# A nanobody against a Peptoniphilaceae antitoxin

A phenylalanine on a helix near the target's C-terminus lies against the starting nanobody's framework and second binding loop, CDR2. It belongs to a partly hydrophobic, partly charged site on a ribbon-helix-helix antitoxin from Peptoniphilaceae.

Target sequence: MDKEKTIDIIAKDMSISKEDAQRMYENIGSFSDILKKAVVGYFNGERKNYSYKGVSIKDIMEKENASYLNAIFSMDLLMKNPEILQFYDKFTFKKDRVIGKND

Starting nanobody: DVQLVESGGGLVQPGGSLRLSCAASGDTFSNLHFGWYRQAPGKQRELVATIFSFGRSLYADSVKGRFTISRDNAKNTVYLQMNSLRPEDTAVYYCNALRENSGGELDHYWGQGTLVTVSS

Predicted structure:
Amino acid sequence: MDKEKTIDIIAKDMSISKEDAQRMYENIGSFSDILKKAVVGYFNGERKNYSYKGVSIKDIMEKENASYLNAIFSMDLLMKNPEILQFYDKFTFKKDRVIGKND
Amino acid sequence: DVQLVESGGGLVQPGGSLRLSCAASGDTFSNLHFGWYRQAPGKQRELVATIFSFGRSLYADSVKGRFTISRDNAKNTVYLQMNSLRPEDTAVYYCNALRENSGGELDHYWGQGTLVTVSS
């Protein structure tokens, strides 16, 4: 994908300036391999639902009311600052666990 | 390096409102992600709200609908508007900034904290 075209798409998708989109484009270089695959897939028309520690791209899209592309950038921040994962660690996934569901 | 100075803390009655400010200097403000953390006596520090450089915000369930984080890039300032305050919101509130370094990791910067007391 053409660098300038990619930056334009980021800027439009996230409603940010071209200068800020340029910086976000550069930040892709520090993404984990899974998130780099997510970006490549996005520009090829894919929307695979990658996960990190039980939190998926679709979970982020719903929680943050975000586009798929924007959620990829959010997931990078979750991976680099895991404290943000606490916003997704609701016990509802765990409510059917044996005996401990009342504790 | 990034320097952060919080202000706006104080004593307020339950149901009241406060607006915290975090003035940032020492780097390009628009590149930074920000968070507000709080720590009550005897409790672990907790992240209550975050705002990304691209403008989106997340909230802890305990404050959602009552607190609003915002940023003003022209004033290099992050705000936390706190409404419908409860005694359990009593804590020292800290501003946090995150900057991606050249190695792709996040550096954390912290302010000194501002005390919020919610009491009758």

All structures and outcomes here are computed, not measured. Numbering runs sequentially along each chain rather than following an antibody scheme. Each step makes replacements in the best design so far and is judged against it; they carry forward only where stated.

Step 1. Replacing glycine 104 with threonine in CDR3 leaves computed binding about the same. The glycine backbone hydrogen-bonds to target Lys80, whereas threonine only grazes that residue and target Ser30. The bond appears dispensable.

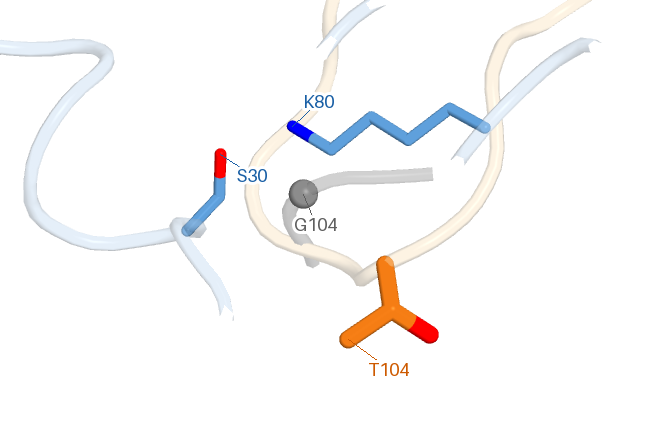
Glycine 104 to threonine near target Ser30 and Lys80, with the old binder laid onto the new pose, the old residue gray, the new orange and the target blue. The close-ups each come from a single predicted structure, whose polar contacts are dashed; the discussion ignores those that don't recur across predictions.

Step 2. With phenylalanine 52 to isoleucine and leucine 58 to isoleucine, both in CDR2, the design ranks far lower. Beforehand, Phe52 rests against target Ser74, Leu77 and Ile84, and Leu58 against target Lys63, Glu64 and Phe87. The variant has no reliable pose, and the two effects cannot be separated.

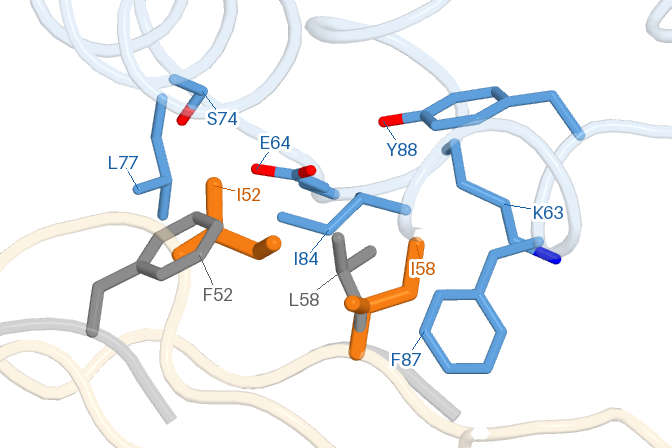
Phenylalanine 52 and leucine 58 to isoleucine, with target Lys63, Leu77, Ile84 and Phe87.

Step 3. Histidine 33 to leucine, phenylalanine 52 to tyrosine and histidine 108 to threonine, one in each loop, make a far poorer predicted binder. His33 and Phe52 originally meet target Leu77, while His108 skims target Asn81. A hydroxyl may be awkward beside that leucine, but no dependable structure is available to check.

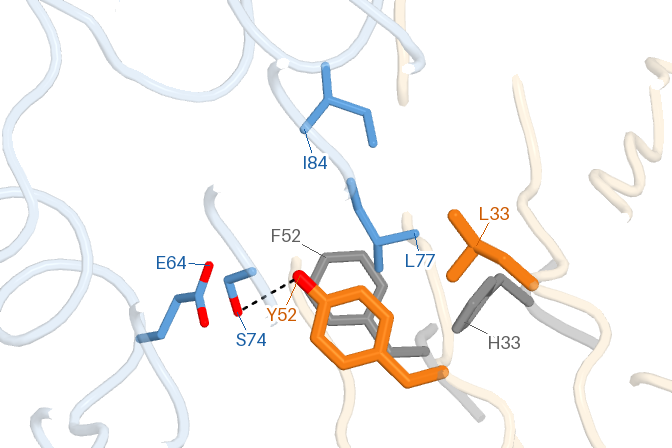
Histidine 33 to leucine and phenylalanine 52 to tyrosine, with target Ser74, Leu77 and Ile84.

Step 4. With asparagine 31 to glutamine in CDR1 and phenylalanine 54 to tryptophan in CDR2, computed binding goes up sharply. The longer glutamine keeps a hydrogen bond to target Arg23 and adds one to Asp20. Tryptophan retains contact with target Met24, Asn70, Phe73 and Leu77 and also reaches Met14 and Ser74, so its larger ring plausibly fills this mostly hydrophobic patch better. Both replacements carry forward.

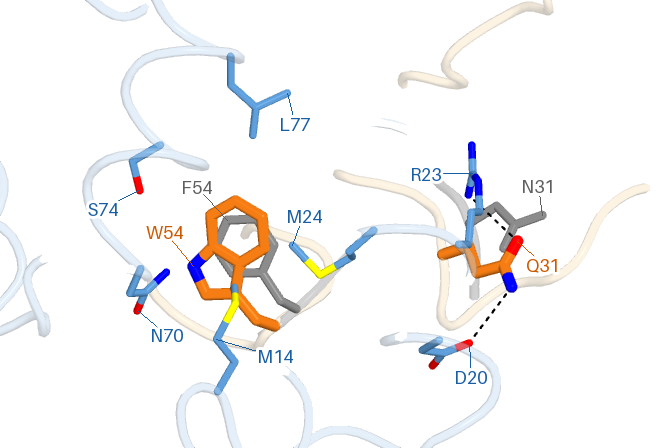
Asparagine 31 to glutamine and phenylalanine 54 to tryptophan, with target Met14, Asp20, Arg23 and Met24.

Step 5. Serine 30 to phenylalanine in CDR1, with tryptophan 54 and arginine 56 to tyrosine in CDR2, is strongly disfavored by the calculation. Besides the tryptophan ring, this removes side chains that hydrogen-bond to the target: serine to Asp20, and arginine to Asn70 and the backbone of Glu64 and Asn65. The variant cannot be placed reliably, leaving the cause open.

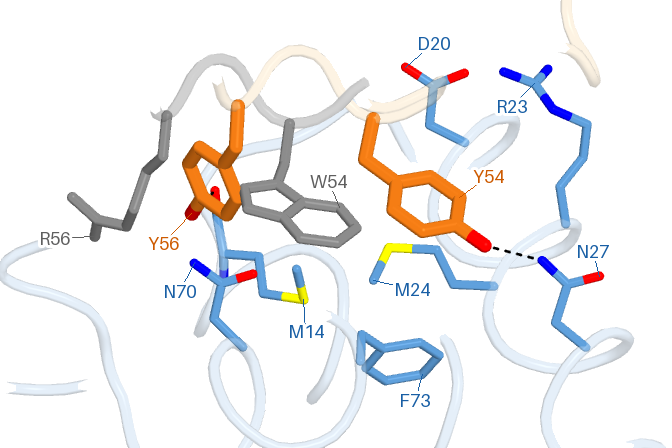
Tryptophan 54 and arginine 56 to tyrosine, with target Met14, Met24, Asn70 and Phe73.

Step 6. Glutamine 31 to asparagine, with glutamate 100 to threonine in CDR3, ranks about level. Position 31 loses its bond to target Asp20, and position 100 its hydrogen bonds to target Asn27 and Ser30 and its salt bridge to Lys80. Relief of repulsion from target Asp76 may compensate. The tie suggests that tryptophan supplies most of the gain in step 4.

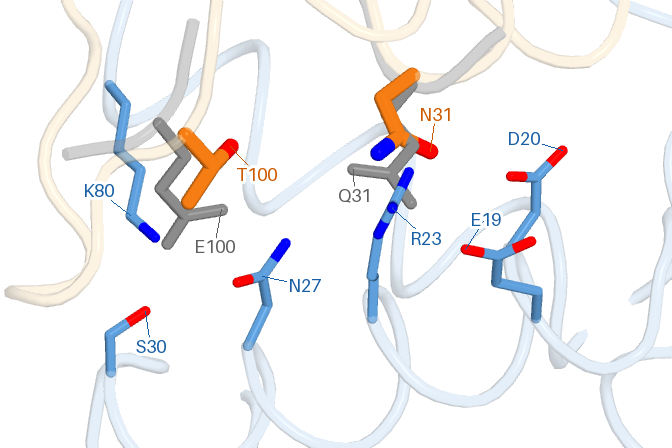
Glutamine 31 to asparagine and glutamate 100 to threonine, with target Asp20, Arg23, Asn27 and Lys80.

Step 7. A variant with tryptophan 54 to aspartate, tyrosine 59 to proline and glycine 104 to arginine is far inferior by the score. No trustworthy pose emerges. A carboxylate would probably be costly to bury against the target's methionines, and proline could distort the CDR2 backbone.

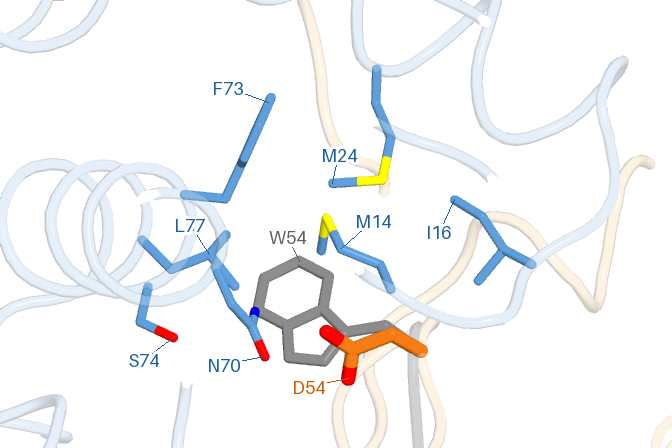
Tryptophan 54 to aspartate, with the variant laid onto the earlier design's pose beside target Met14, Met24 and Phe73.

Step 8. When tryptophan 54 and arginine 56 both become phenylalanine, computed binding goes down steeply. The pose becomes uncertain. Since the starting binder accommodates Phe54, the ring at 56 may contribute, being unable to hydrogen-bond around target Glu64.

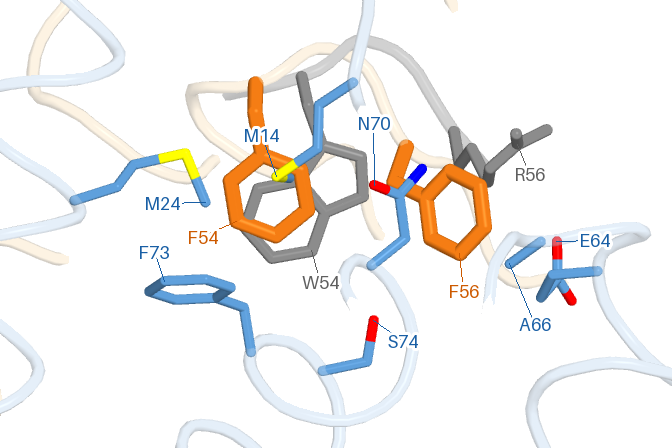
Tryptophan 54 and arginine 56 to phenylalanine, with target Met24, Glu64, Ala66 and Phe73.

Step 9. Phenylalanine 52 to tryptophan, tryptophan 54 to asparagine and arginine 56 to serine together rank far lower. They add bulk where the binder meets target Leu77 and Ile84 and remove it beside Met14 and Met24. That may spoil the fit of CDR2, although no credible pose shows how.

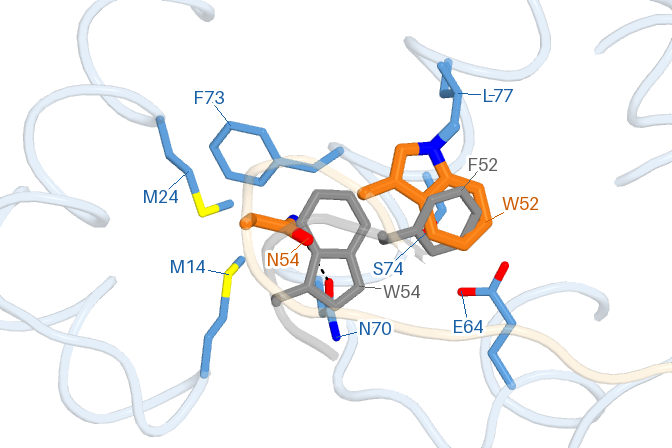
Phenylalanine 52 to tryptophan and tryptophan 54 to asparagine, with target Met14, Met24 and Leu77.

Step 10. Leucine 58 to isoleucine, with leucine 98 to valine in CDR3, is neither favored nor disfavored. Position 58 still contacts target Lys63 and Phe87, exchanging Tyr88 for Glu64, and position 98 stays at the fringe of target Asn81. This tolerance points to the loss of binder Phe52 as the likelier problem in step 2.

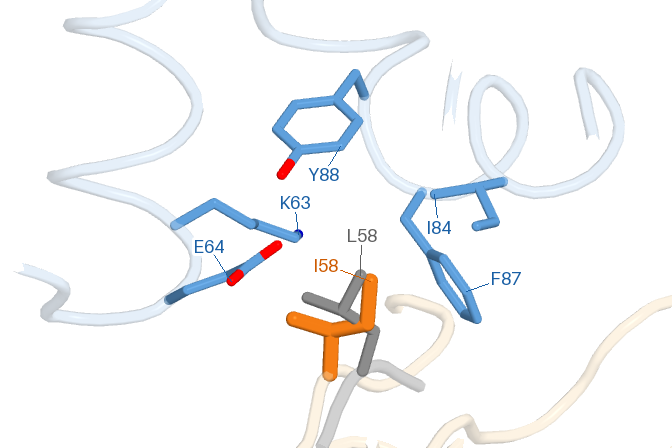
Leucine 58 to isoleucine, with target Lys63, Glu64, Phe87 and Tyr88.

Step 11. Phenylalanine 52 to leucine alone gives a poorer predicted binder. Leucine keeps target Leu77 but misses Ile84, and binder Trp54 loses its own contact with Leu77. Hydrophobicity alone seems insufficient here; the ring's size and flat shape probably matter.

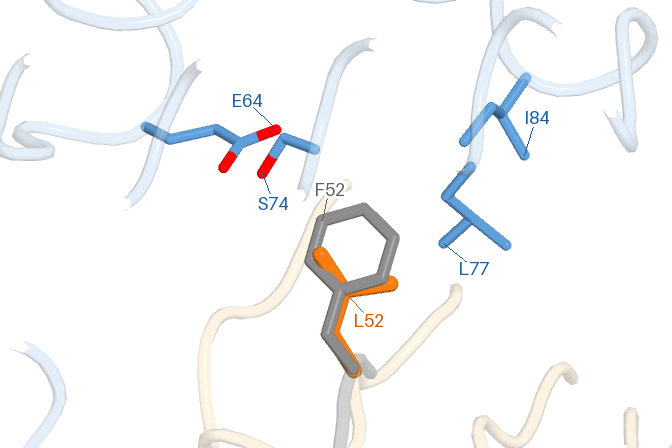
Phenylalanine 52 to leucine, with target Leu77 and Ile84.

Step 12. With threonine 50 to tyrosine and tyrosine 59 to tryptophan in CDR2, plus arginine 99 to serine in CDR3, the design ranks higher. Position 50 shifts from target Phe87 to Ile84, as binder Phe52 leaves Ile84 and meets target Glu64. Position 59 still only brushes Phe87, and position 99 gives up a faint contact with target Arg23. A ring at 50 may cover the hydrophobic surface better, but its effect is not isolated. All three replacements carry forward.

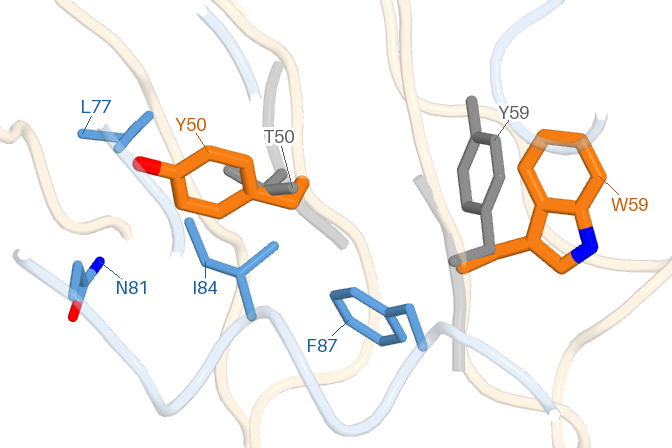
Threonine 50 to tyrosine and tyrosine 59 to tryptophan, with target Leu77, Ile84 and Phe87.

Step 13. Asparagine 101 to serine and glycine 104 to leucine, both in CDR3, are disfavored by the calculation. Leucine gains contact with target Ser30, but position 101 no longer grazes target Asn27, and binder Glu100 loses a backbone hydrogen bond to target Arg23. The loop may settle less favorably despite the added contact.

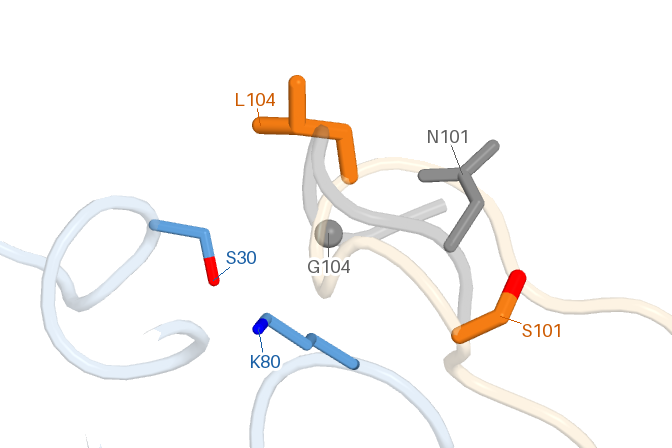
Asparagine 101 to serine and glycine 104 to leucine, with target Ser30 and Lys80.

Step 14. Leucine 106 to isoleucine in CDR3 is about equal by the score. Either isomer lies against target Lys80 and Asn81, so branching seems unimportant here. Elsewhere, binder Leu98 gains contact with target Leu77, while binder Gln31 loses its hydrogen bond to target Arg23.

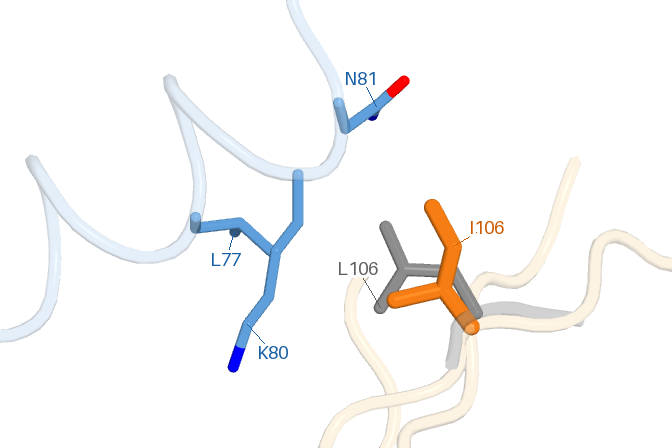
Leucine 106 to isoleucine, with target Leu77, Lys80 and Asn81.

Step 15. Tryptophan 54 to phenylalanine and tryptophan 59 to tyrosine, both reversions, make a far poorer predicted binder. The smaller ring at 54 loses target Met14 and Phe73, whereas either residue at 59 only skims target Phe87. Position 54 is therefore the likelier cause.

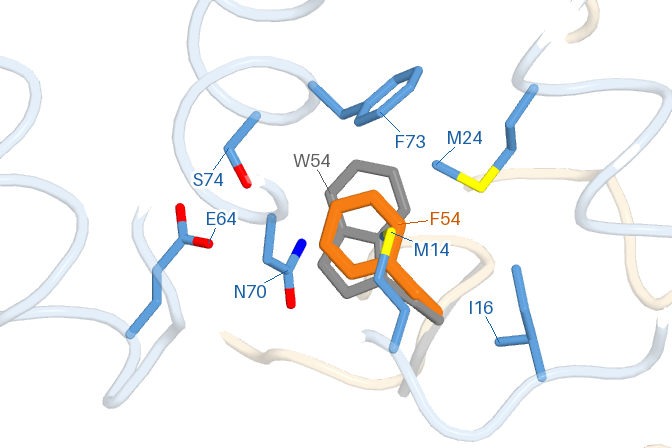
Tryptophan 54 to phenylalanine, with target Met14, Met24, Asn70 and Phe73.

Step 16. After tyrosine 50 to phenylalanine, computed binding holds roughly steady. The ring keeps target Ile84 and also meets Leu77. The hydroxyl appears to add little on this nonpolar surface.

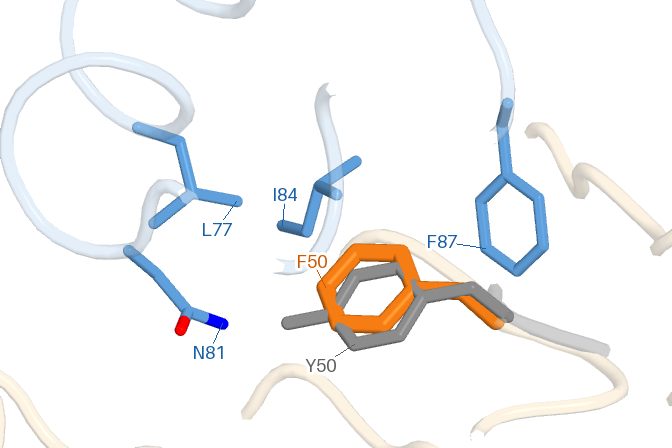
Tyrosine 50 to phenylalanine, with target Leu77, Ile84 and Phe87.

Step 17. Combining glutamine 31 to asparagine, tryptophan 54 to phenylalanine and tryptophan 59 to tyrosine ranks far lower. Position 31 loses its bond to target Asp20, and 59 remains peripheral. Binder Phe54 keeps target Phe73 this time but again misses Met14, which suggests that reaching this methionine matters.

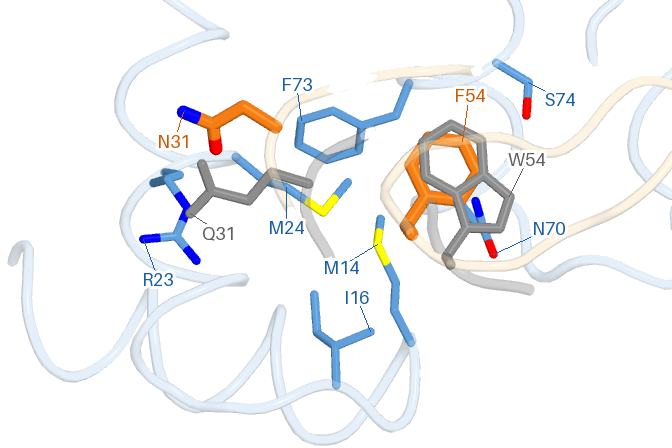
Glutamine 31 to asparagine and tryptophan 54 to phenylalanine, with target Met14, Arg23, Met24 and Phe73.

Step 18. Arginine 56 to threonine is superior by the score. Threonine stays against target Glu64 but gives up contact with Ala66 and the hydrogen bonds to Glu64, Asn65 and Asn70. These losses do not explain the gain. A short side chain may cost less to immobilize, and binder Asp61 also no longer sits close to the like charge of target Asp89. The replacement is kept.

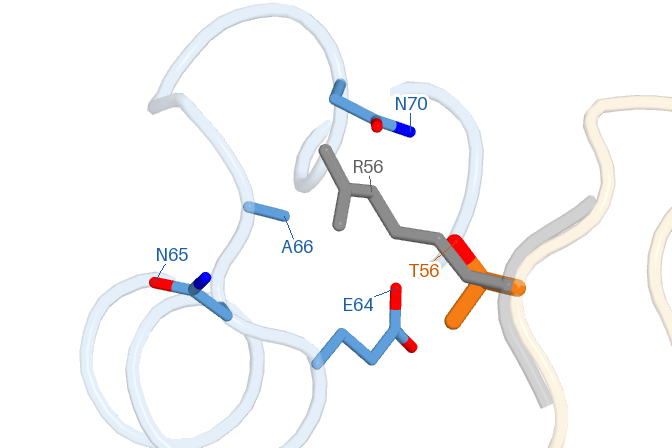
Arginine 56 to threonine, with target Glu64, Asn65, Ala66 and Asn70.

The best design overall carries Gln31, Tyr50, Trp54, Thr56, Trp59 and Ser99. It ranks far higher than the start, and its interface is predicted with confidence.

Final nanobody: DVQLVESGGGLVQPGGSLRLSCAASGDTFSQLHFGWYRQAPGKQRELVAYIFSWGTSLWADSVKGRFTISRDNAKNTVYLQMNSLRPEDTAVYYCNALSENSGGELDHYWGQGTLVTVSS

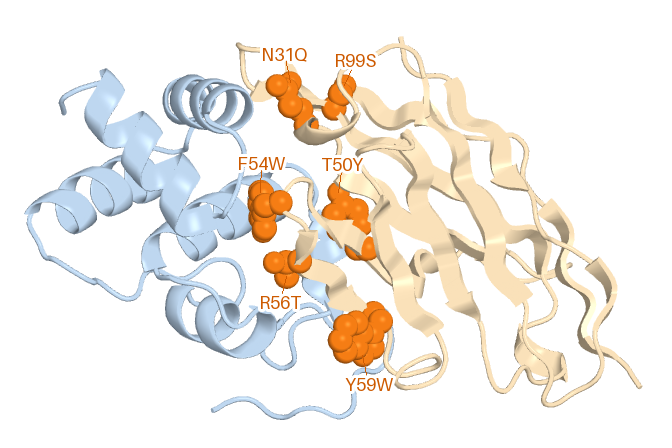
The final complex, with the target pale blue, the binder pale orange and the side chains that differ from the start as orange spheres.

Against this target, the predictions favor an aromatic CDR2: tryptophan at 54 for target Met14, Met24 and Phe73, phenylalanine at 52 for Leu77, and tyrosine or phenylalanine at 50 for Leu77 and Ile84. They prefer threonine to arginine at 56, even beside the acidic target Glu64. Leucine or isoleucine serves at 58, against target Lys63 and Phe87, and at 106, against Lys80 and Asn81. The polar side-chain contacts of binder positions 31 and 100 appear more negotiable.

The calculation disfavors leucine at 52, and every tested variant that replaces Phe52 or Trp54 ranks lower. Aromatic residues at 56 and large residues at 104 also warrant caution, although they are tested only alongside other replacements.